# Mutating a minibinder against a Ralstonia Fis-like protein

The target was a putative Fis-like DNA-binding protein from Ralstonia. Its binding site was largely helical, with a hydrophobic patch bordered by polar and charged side chains.

Target sequence: MSRNPIERCIRDSLDTYYRDLDGENPSNVYDMVLQAIERPLLETVMEWASNNQSLAADYLGINRNTLRKKLQQHGLL

Starting minibinder, 77 residues: SKKEILREIKKKAFEEFKESGGTPRSALINSISLGLALYDLMRELGFDEDDEEEIRKVLDEFRKEAREYIKEKRKKN

The predicted pose of the binder on its target:
Amino acid sequence: MSRNPIERCIRDSLDTYYRDLDGENPSNVYDMVLQAIERPLLETVMEWASNNQSLAADYLGINRNTLRKKLQQHGLL
Amino acid sequence: SKKEILREIKKKAFEEFKESGGTPRSALINSISLGLALYDLMRELGFDEDDEEEIRKVLDEFRKEAREYIKEKRKKN
């Protein structure tokens, strides 16, 4: 039994995804996993930055335009 | 009850899975997001090992239900 429940959740979810493809090739898996974790990441860093998008983008290491698009994608604007 | 709370969170995640297309991609993203939400709740409320096993069951149920939904959509085509 895994001692890391988050790791197990990710592994089980990926195994299920592969089976759900029913023989199709997986694609964009990196982005899919990233998208699943982005909301709590963005919410937390925006809180650190007191909702200042420029400061939050600096904390995240991405440019402000990229951060704005991600915030819109997750309904955080 | 604790079990009811976990199942309500799963129900919301399943609705999001359907709204996002009801696809293997949507299932992967929502399975990981559900796991993160359930384990975060466990940390805040001080769940024990029995509660962790219930979270694992809820995650397995989500993935099984999503798989069945995907299979049923494919049959209608």
């Amino acid at each position: 039994m895994s001692r890391n429940p988050i790791e197990r959740c990710i592994r089980d979810s990926l195994d299920t995804y592969y089976r759900d493809l029913d023989g199709e090739n997986p694609s964009n898996v990196y982005d899919m996993v990233l998208q699943a974790i982005e909301r709590p990441l963005l919410e937390t860093v925006m809180e650190w930055a007191s909702n200042n998008q420029s400061l939050a983008a600096d904390y995240l290491g991405i440019n402000r335009n990229t951060l704005r698009k991600k915030l819109q994608q997750h309904g955080l604007l | 009850s604790k079990k009811e709370i976990l199942r309500e969170i799963k129900k919301k995640a399943f609705e999001e899975f359907k709204e996002s297309g009801g696809t293997p991609r949507s299932a992967l993203i929502n399975s990981i997001s559900l796991g993160l939400a359930l384990y975060d709740l466990m940390r805040e409320l001080g769940f024990d090992e029995d509660d962790e096993e219930e979270i694992r069951k809820v995650l397995d149920e989500f993935r099984k239900e999503a798989r069945e939904y995907i299979k049923e959509k494919r049959k209608k085509n």

Binder helix 2 lay across the patch, which included target Leu14, Tyr17, Met32, Val33 and Ala36. Binder helix 3 ran along target Arg8, Asp12, Thr16 and Asp20.

Every structure and effect described here came from computational prediction, not measurement. Each step mutated the parent sequence, meaning the best binder up to that point, and was compared with it.

## Step 1: I32A and Y39V

Binder Ile32 rested on target Ser13, Val33 and Ala36, and binder Tyr39 on target Pro5 and Ile6. Introduced together, I32A and Y39V severely compromised predicted affinity. The binder could no longer be placed reliably. Shrinking both side chains probably removed hydrophobic packing, though their effects could not be separated.

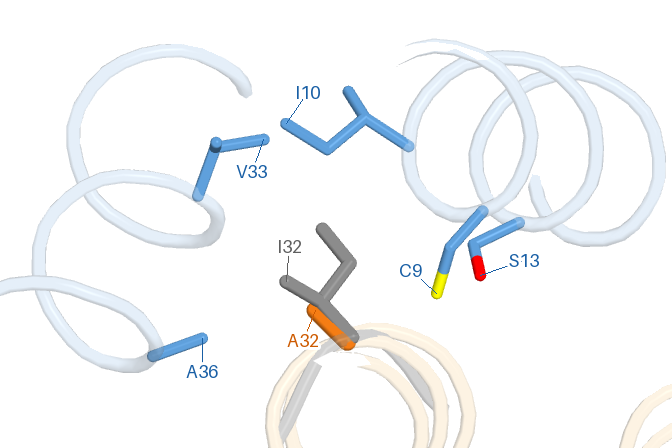
I32A near target Ser13, Val33 and Ala36, with the old side chain gray, the new one orange and target residues blue. Dashes in these pictures mark polar contacts in a single prediction; some don't hold up in repeat predictions, and the text doesn't count them.

## Step 2: L28T and S33I

Binder Leu28 nestled among target Ser13, Leu14, Tyr17 and Met32, while binder Ser33 hydrogen-bonded to the backbone of target Ala36. The L28T/S33I variant's predicted binding was judged far worse. No dependable complex emerged. Threonine brought polarity to a greasy site and isoleucine removed a hydroxyl, so either could have been responsible.

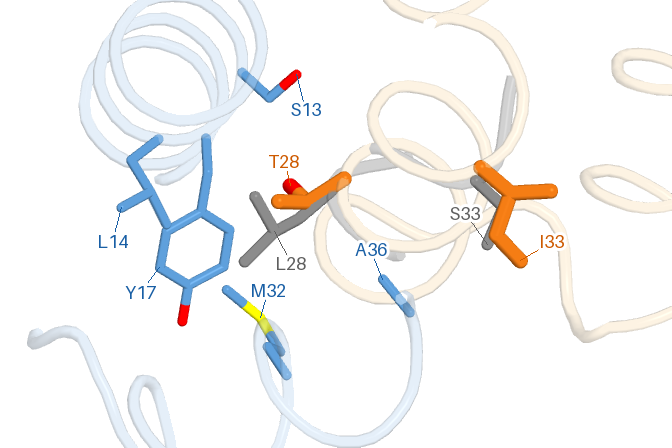
L28T and S33I with target Leu14, Tyr17, Met32 and Ala36.

## Step 3: L28V

This mutation changed only binder Leu28, in its pocket beside target Leu14 and Tyr17. Carrying L28V, the binder formed a much weaker predicted interaction. Its position became uncertain. Hydrophobicity alone seemed insufficient, perhaps because the shorter, β-branched valine could not reach as far.

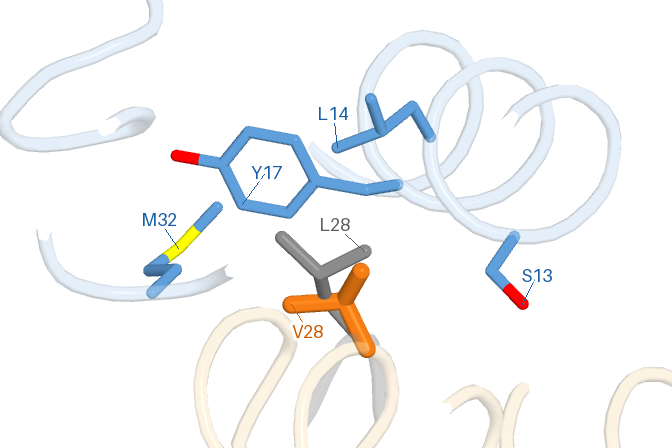
L28V with target Ser13, Leu14, Tyr17 and Met32.

## Step 4: L28W

Tryptophan next replaced binder Leu28 in the same pocket. Against the target, L28W made for a far worse predicted binder. Again there was no trustworthy arrangement to inspect. With both a smaller and a larger side chain disfavored, the pocket appeared to select for shape.

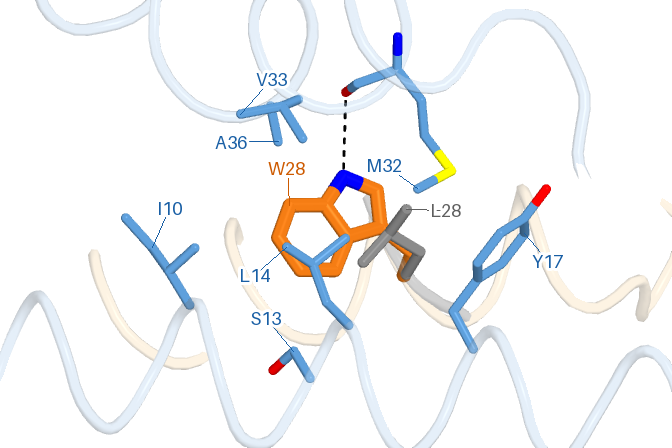
L28W with target Leu14, Tyr17, Met32 and Val33.

## Step 5: L36F and R63N

Binder Leu36 touched target Ile6 and Ile37. Binder Arg63 lay against target Thr16, formed a salt bridge with target Asp12 and hydrogen-bonded to target Ser13. The computed outcome of L36F with R63N was a greatly destabilized complex. Its geometry was unresolved, but crowding by the ring and loss of the positive charge were both plausible causes.

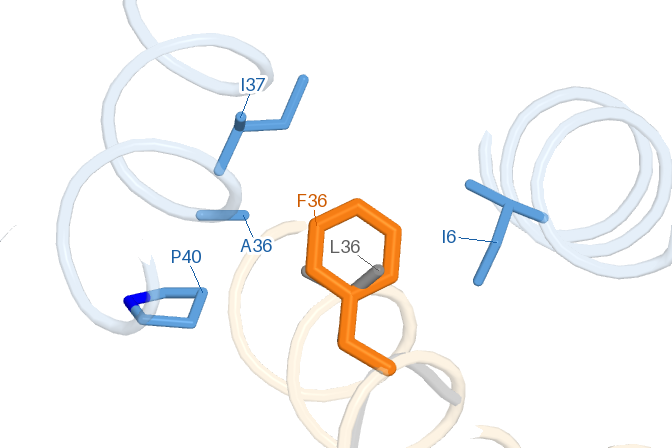
L36F with target Ile6, Ala36, Ile37 and Pro40.

## Step 6: A27V and R56N

Binder Ala27 grazed target Asp20, and binder Arg56 lay against target Arg8 despite their like charges. After A27V and R56N, the binder showed a large loss in predicted affinity. It had no reliable placement, and the old contacts did not explain so large an effect. The starting design remained the parent sequence.

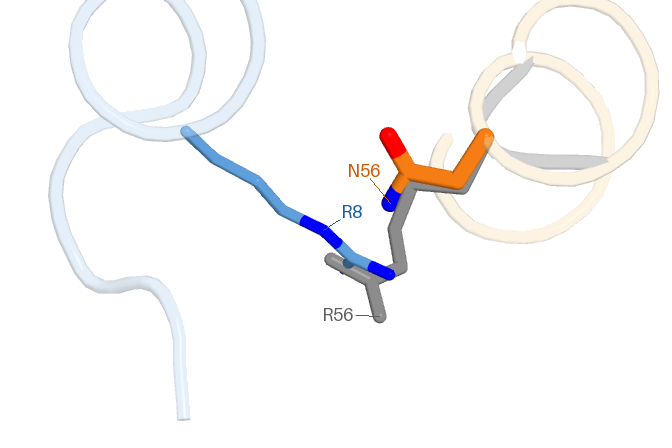
R56N beside target Arg8.

## Step 7: S33K and R56E

Binder Ser33 bonded to the backbone of target Ala36, and binder Arg56 faced target Arg8. Introduced into the binder, S33K and R56E improved predicted affinity, and both were carried forward.

Binder Lys33 leaned on target Ala36, while binder Glu56 formed a salt bridge with target Arg8, although it also sat near the negative target Asp12. Elsewhere, binder Arg74 gained a hydrogen bond to the backbone of target Leu21, and binder Tyr39 lost touch with target Ile6. Turning repulsion into attraction was a likely benefit, but neither mutation was tested alone.

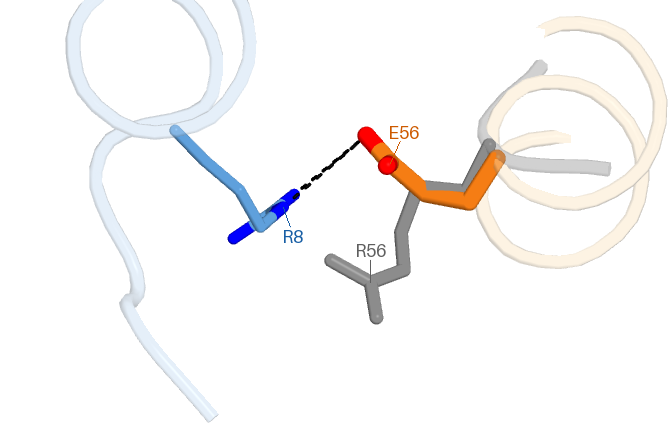
R56E beside target Arg8.

## Step 8: P24M and S31L

Binder Pro24 sat against target Tyr17, Asp20 and Leu21, and binder Ser31 hydrogen-bonded to target Ser13. The P24M/S31L variant's modelled binding was judged far worse than that of the parent sequence. No clear binding mode remained. Both compact residues had become bulkier, and leucine could not supply serine's hydrogen bond, so fit or polarity may have suffered.

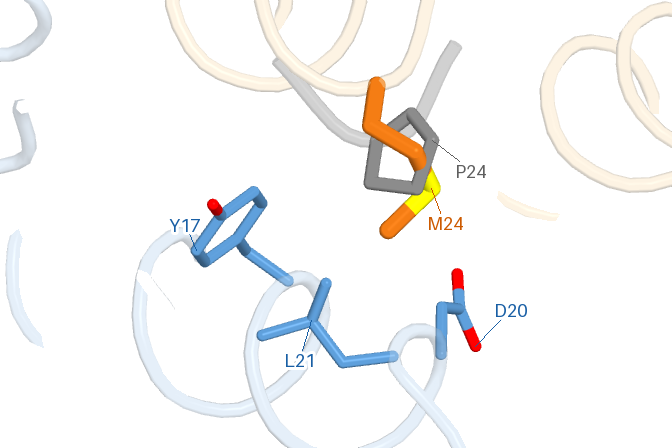
P24M with target Tyr17, Asp20 and Leu21.

## Step 9: R7E and E56Y

Binder Arg7, in helix 1, had no consistent target contact, whereas binder Glu56 paired with target Arg8. Carrying R7E and E56Y, the binder formed a weaker predicted interaction. Its Glu7 stayed out of the interface, and its Tyr56 touched target Arg8 without a charge pair. Salt bridges from binder Glu52 to target Arg8 and binder Arg63 to target Asp12 also disappeared, suggesting an electrostatic cost.

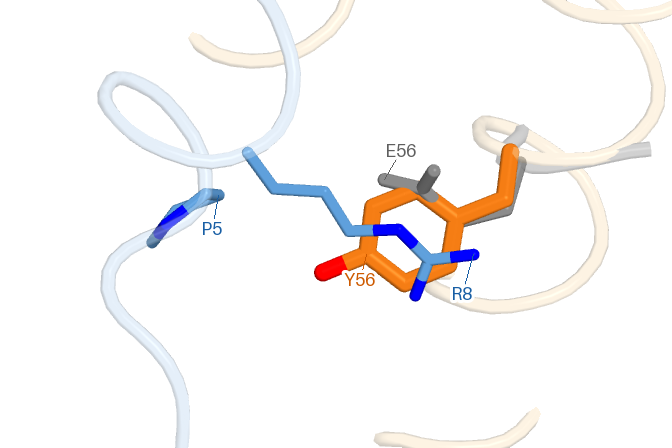
E56Y with target Pro5 and Arg8.

## Step 10: R67S

Binder Arg67 lay along target Arg19 and Asp20, bonding to the former's backbone and forming a salt bridge with the latter. R67S made for a better predicted binder and joined the parent sequence.

Binder Ser67 hydrogen-bonded to target Asp20. Serine may have kept a useful polar contact while removing positive charge near target Arg19. The gain came despite lost hydrogen bonds from binder Arg63 and Arg74 to target Ser13 and Leu21, respectively.

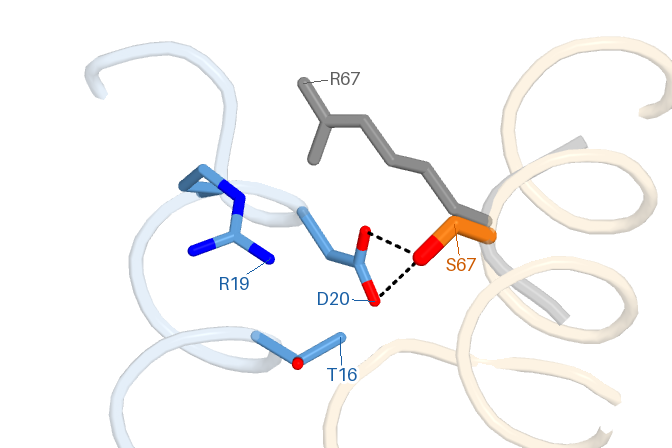
R67S with target Thr16, Arg19 and Asp20.

## Step 11: K33A and S67R

Binder Lys33 rested on target Ala36, and binder Ser67 bonded to target Asp20. The predicted outcome of K33A with S67R was a sharply destabilized complex. The binder could not be positioned with confidence. Because restoring arginine left this variant only K33A away from the well-placed design of step 7, alanine was implicated. It probably offered neither lysine's reach nor the original serine's hydrogen bond.

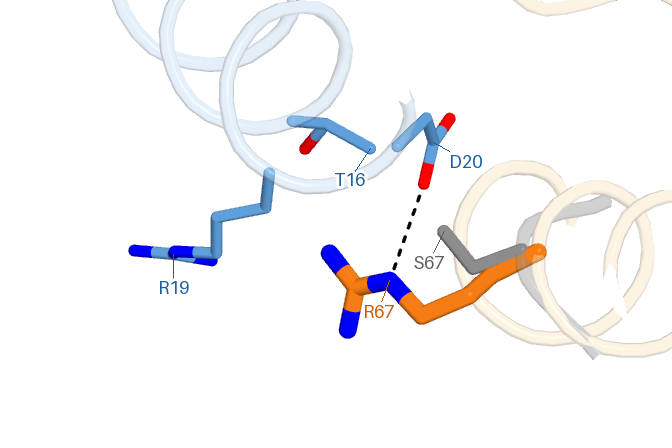
S67R with target Thr16, Arg19 and Asp20.

## Step 12: I32L and R74K

Binder Ile32 contacted target Ser13, Val33 and Ala36, while binder Arg74 hydrogen-bonded to the backbone of target Asp20. After I32L and R74K, the binder showed a loss in expected affinity. Its Leu32 kept those neighbors and added target Cys9 and Ile10, but its Lys74 only brushed the target. The missing hydrogen bond or the altered branching may have outweighed the added contacts.

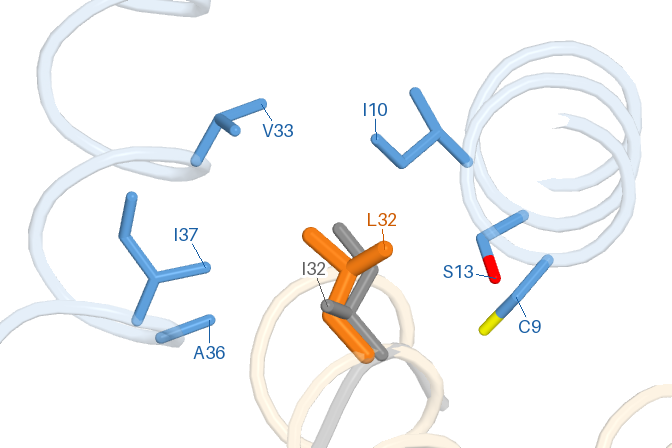
I32L with target Cys9, Ile10, Ser13, Val33 and Ala36.

## Step 13: S67N and I70L

Binder Ser67 and Ile70 both met target Asp20, through a hydrogen bond and packing, respectively. Introduced together, S67N and I70L compromised predicted affinity. Both replacements kept those interactions, and binder Arg63 regained its bond to target Ser13, so the contacts did not explain the decline.

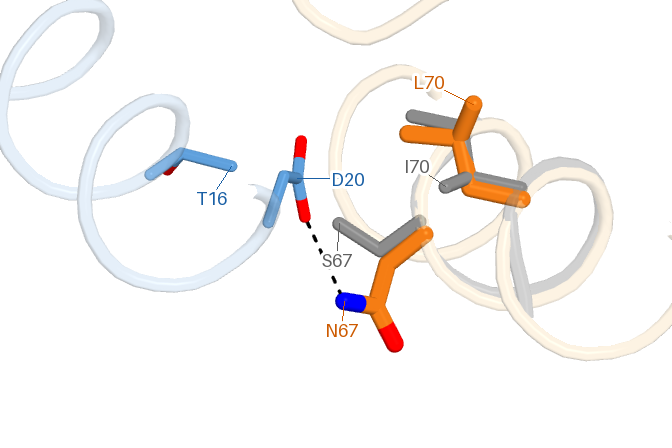
S67N and I70L with target Thr16 and Asp20.

## Step 14: L6F

Binder Leu6, in helix 1, made no lasting contact with the target. The L6F variant's predicted binding was judged roughly equivalent, and the parent sequence was kept. Phenylalanine also stayed clear of the interface, which probably explained the indifference.

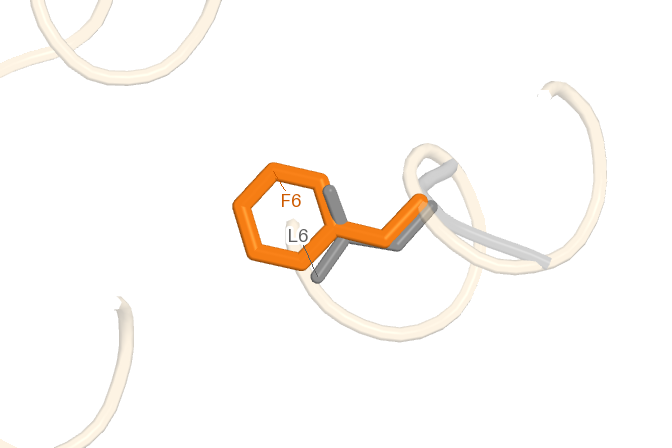
L6F, with no target residue near enough to be drawn.

## Step 15: S31V and G35F

Binder Ser31 bonded to target Ser13, while binder Gly35 scarcely reached target Cys9. Carrying S31V and G35F, the binder formed a weaker modelled interaction. Its Phe35 settled against target Pro5, Ile6 and Cys9, but its Val31 only skimmed target Ser13. Binder Ile32 also lost contact with that serine, and binder Arg63 lost its salt bridge. The new packing apparently did not repay these losses.

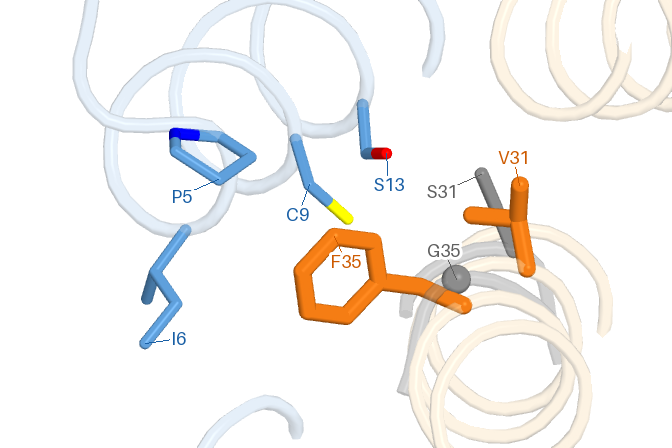
G35F and S31V with target Pro5, Ile6, Cys9 and Ser13.

## Step 16: R25Y and I32T

Binder Arg25 touched target Met32 and hydrogen-bonded to target Gln35, and binder Ile32 covered target Ser13, Val33 and Ala36. R25Y with I32T made for a far worse predicted binder. No credible bound arrangement was found. A smaller, polar residue on the hydrophobic patch was a reasonable suspect, although the tyrosine could also have contributed.

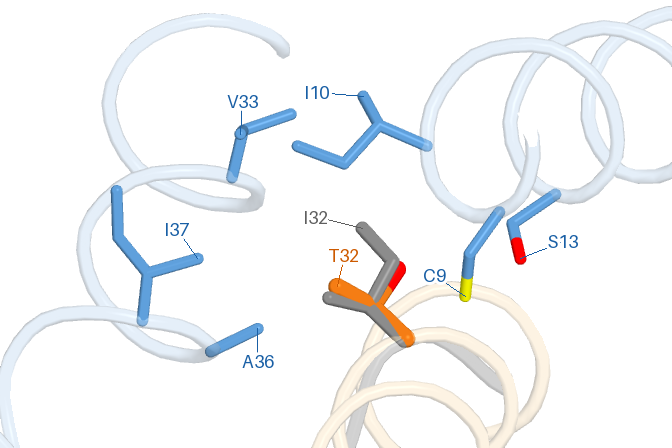
I32T with target Ser13, Val33 and Ala36.

## Step 17: L28F and K33L

Binder Leu28 occupied its pocket beside target Tyr17, and binder Lys33 touched target Ala36. The computed outcome of L28F with K33L was a strongly destabilized complex.

Binder Phe28 kept the pocket contacts and added target Val33, while binder Leu33 hardly met target Ala36. Binder Ile29 lost target Met32, and binder Ile32 traded target Ser13 and Val33 for Cys9. The ring may have displaced its neighbors, though its effect was not isolated.

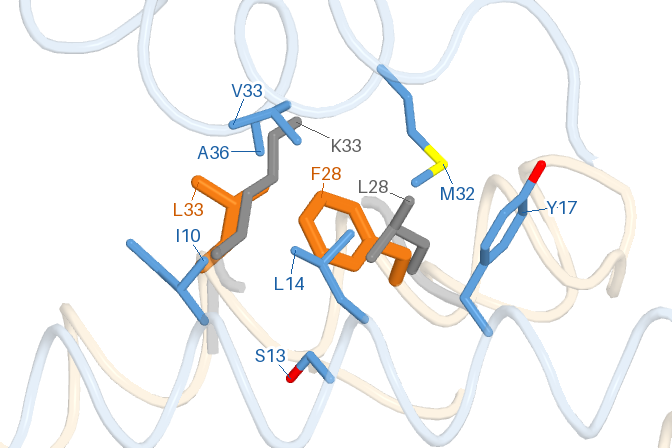
L28F and K33L with target Tyr17, Met32, Val33 and Ala36.

## Step 18: R25Q and A37K

Binder Arg25 contacted target Met32 and Gln35, whereas binder Ala37 had no regular target partner. After R25Q and A37K, the binder showed a gain in predicted affinity, and both mutations were kept.

Binder Gln25 lacked the bond to target Gln35 but fitted against target Tyr17 and Met32. Binder Lys37 remained outside the interface. A neutral side chain may have suited the patch's edge better, although an indirect contribution from the lysine could not be excluded.

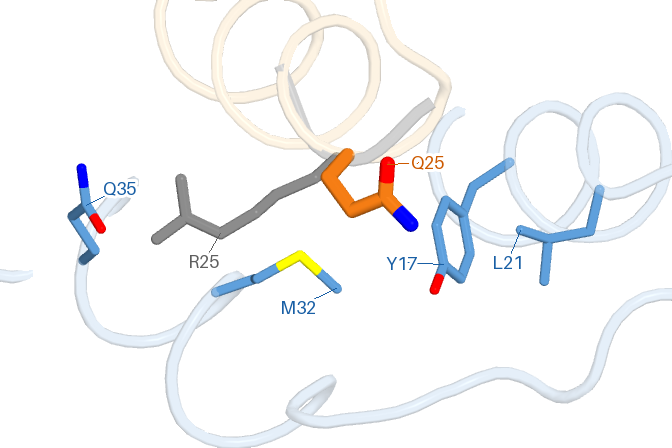
R25Q with target Tyr17, Leu21, Met32 and Gln35.

## Step 19: N30E and S31D

Binder Asn30 had no persistent target contact, and binder Ser31 bonded to target Ser13. Introduced into the binder, N30E and S31D compromised predicted affinity. Its Glu30 found no steady partner, and its Asp31 both bonded to and pressed against target Ser13. However, binder Arg63 lost its salt bridge to target Asp12, perhaps because the added negative charges competed for the arginine.

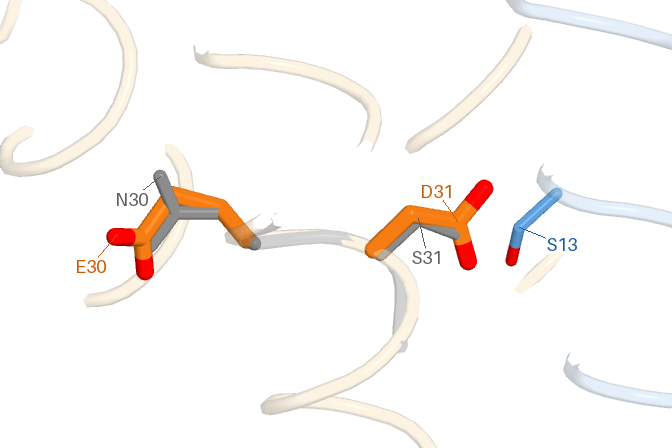
S31D and N30E with target Ser13.

## The resulting design

The best design was the one from step 18, carrying R25Q, S33K, A37K, R56E and R67S. Its predicted binding was far better than that of the starting design, and its interface was modelled with confidence.

Final sequence: SKKEILREIKKKAFEEFKESGGTPQSALINSIKLGLKLYDLMRELGFDEDDEEEIEKVLDEFRKEASEYIKEKRKKN

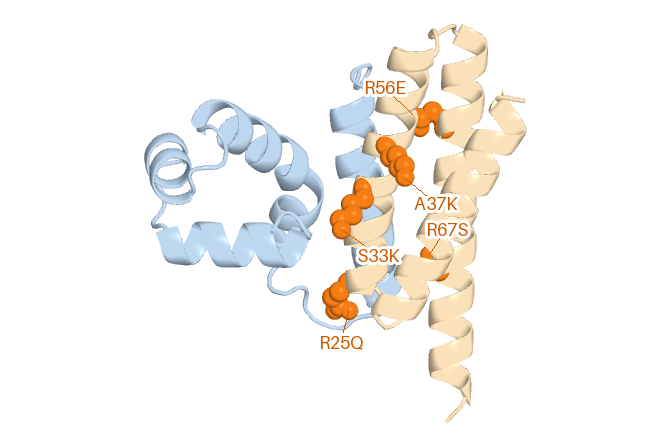
The whole final complex, with the target pale blue, the binder pale orange and side chains that differ from the start as orange spheres.

## What this target wanted from a binder

On binder helix 2, the predictions favored closely fitting aliphatic side chains, with Leu28, Ile29, Ile32 and Leu36 covering the hydrophobic patch. Evidence was strongest for Leu28, where valine or tryptophan alone was very costly. Around this core, the favored binder had a compact Pro24, a neutral Gln25 and an aromatic Tyr39. Its small Ser31 hydrogen-bonded to target Ser13, and its Lys33 reached target Ala36. Most of these preferences were less certain because they came from paired mutations, and binder Ile29 was never varied.

On binder helix 3, the predictions favored complementary charges and hydrogen bonds: acidic Glu52 and Glu56 facing target Arg8, basic Arg63 facing target Asp12, and a small, polar Ser67 facing target Asp20. Binder Ile70 packed against that same aspartate, and binder Arg74 bonded to its backbone.

The predictions argued against resizing the binder's core residues or making them polar, trimming its position 33 to alanine, and replacing its Ser31. They also argued against changes that broke the salt bridge between binder Arg63 and target Asp12, a loss that repeatedly accompanied weaker predicted binding, even when new contacts formed elsewhere.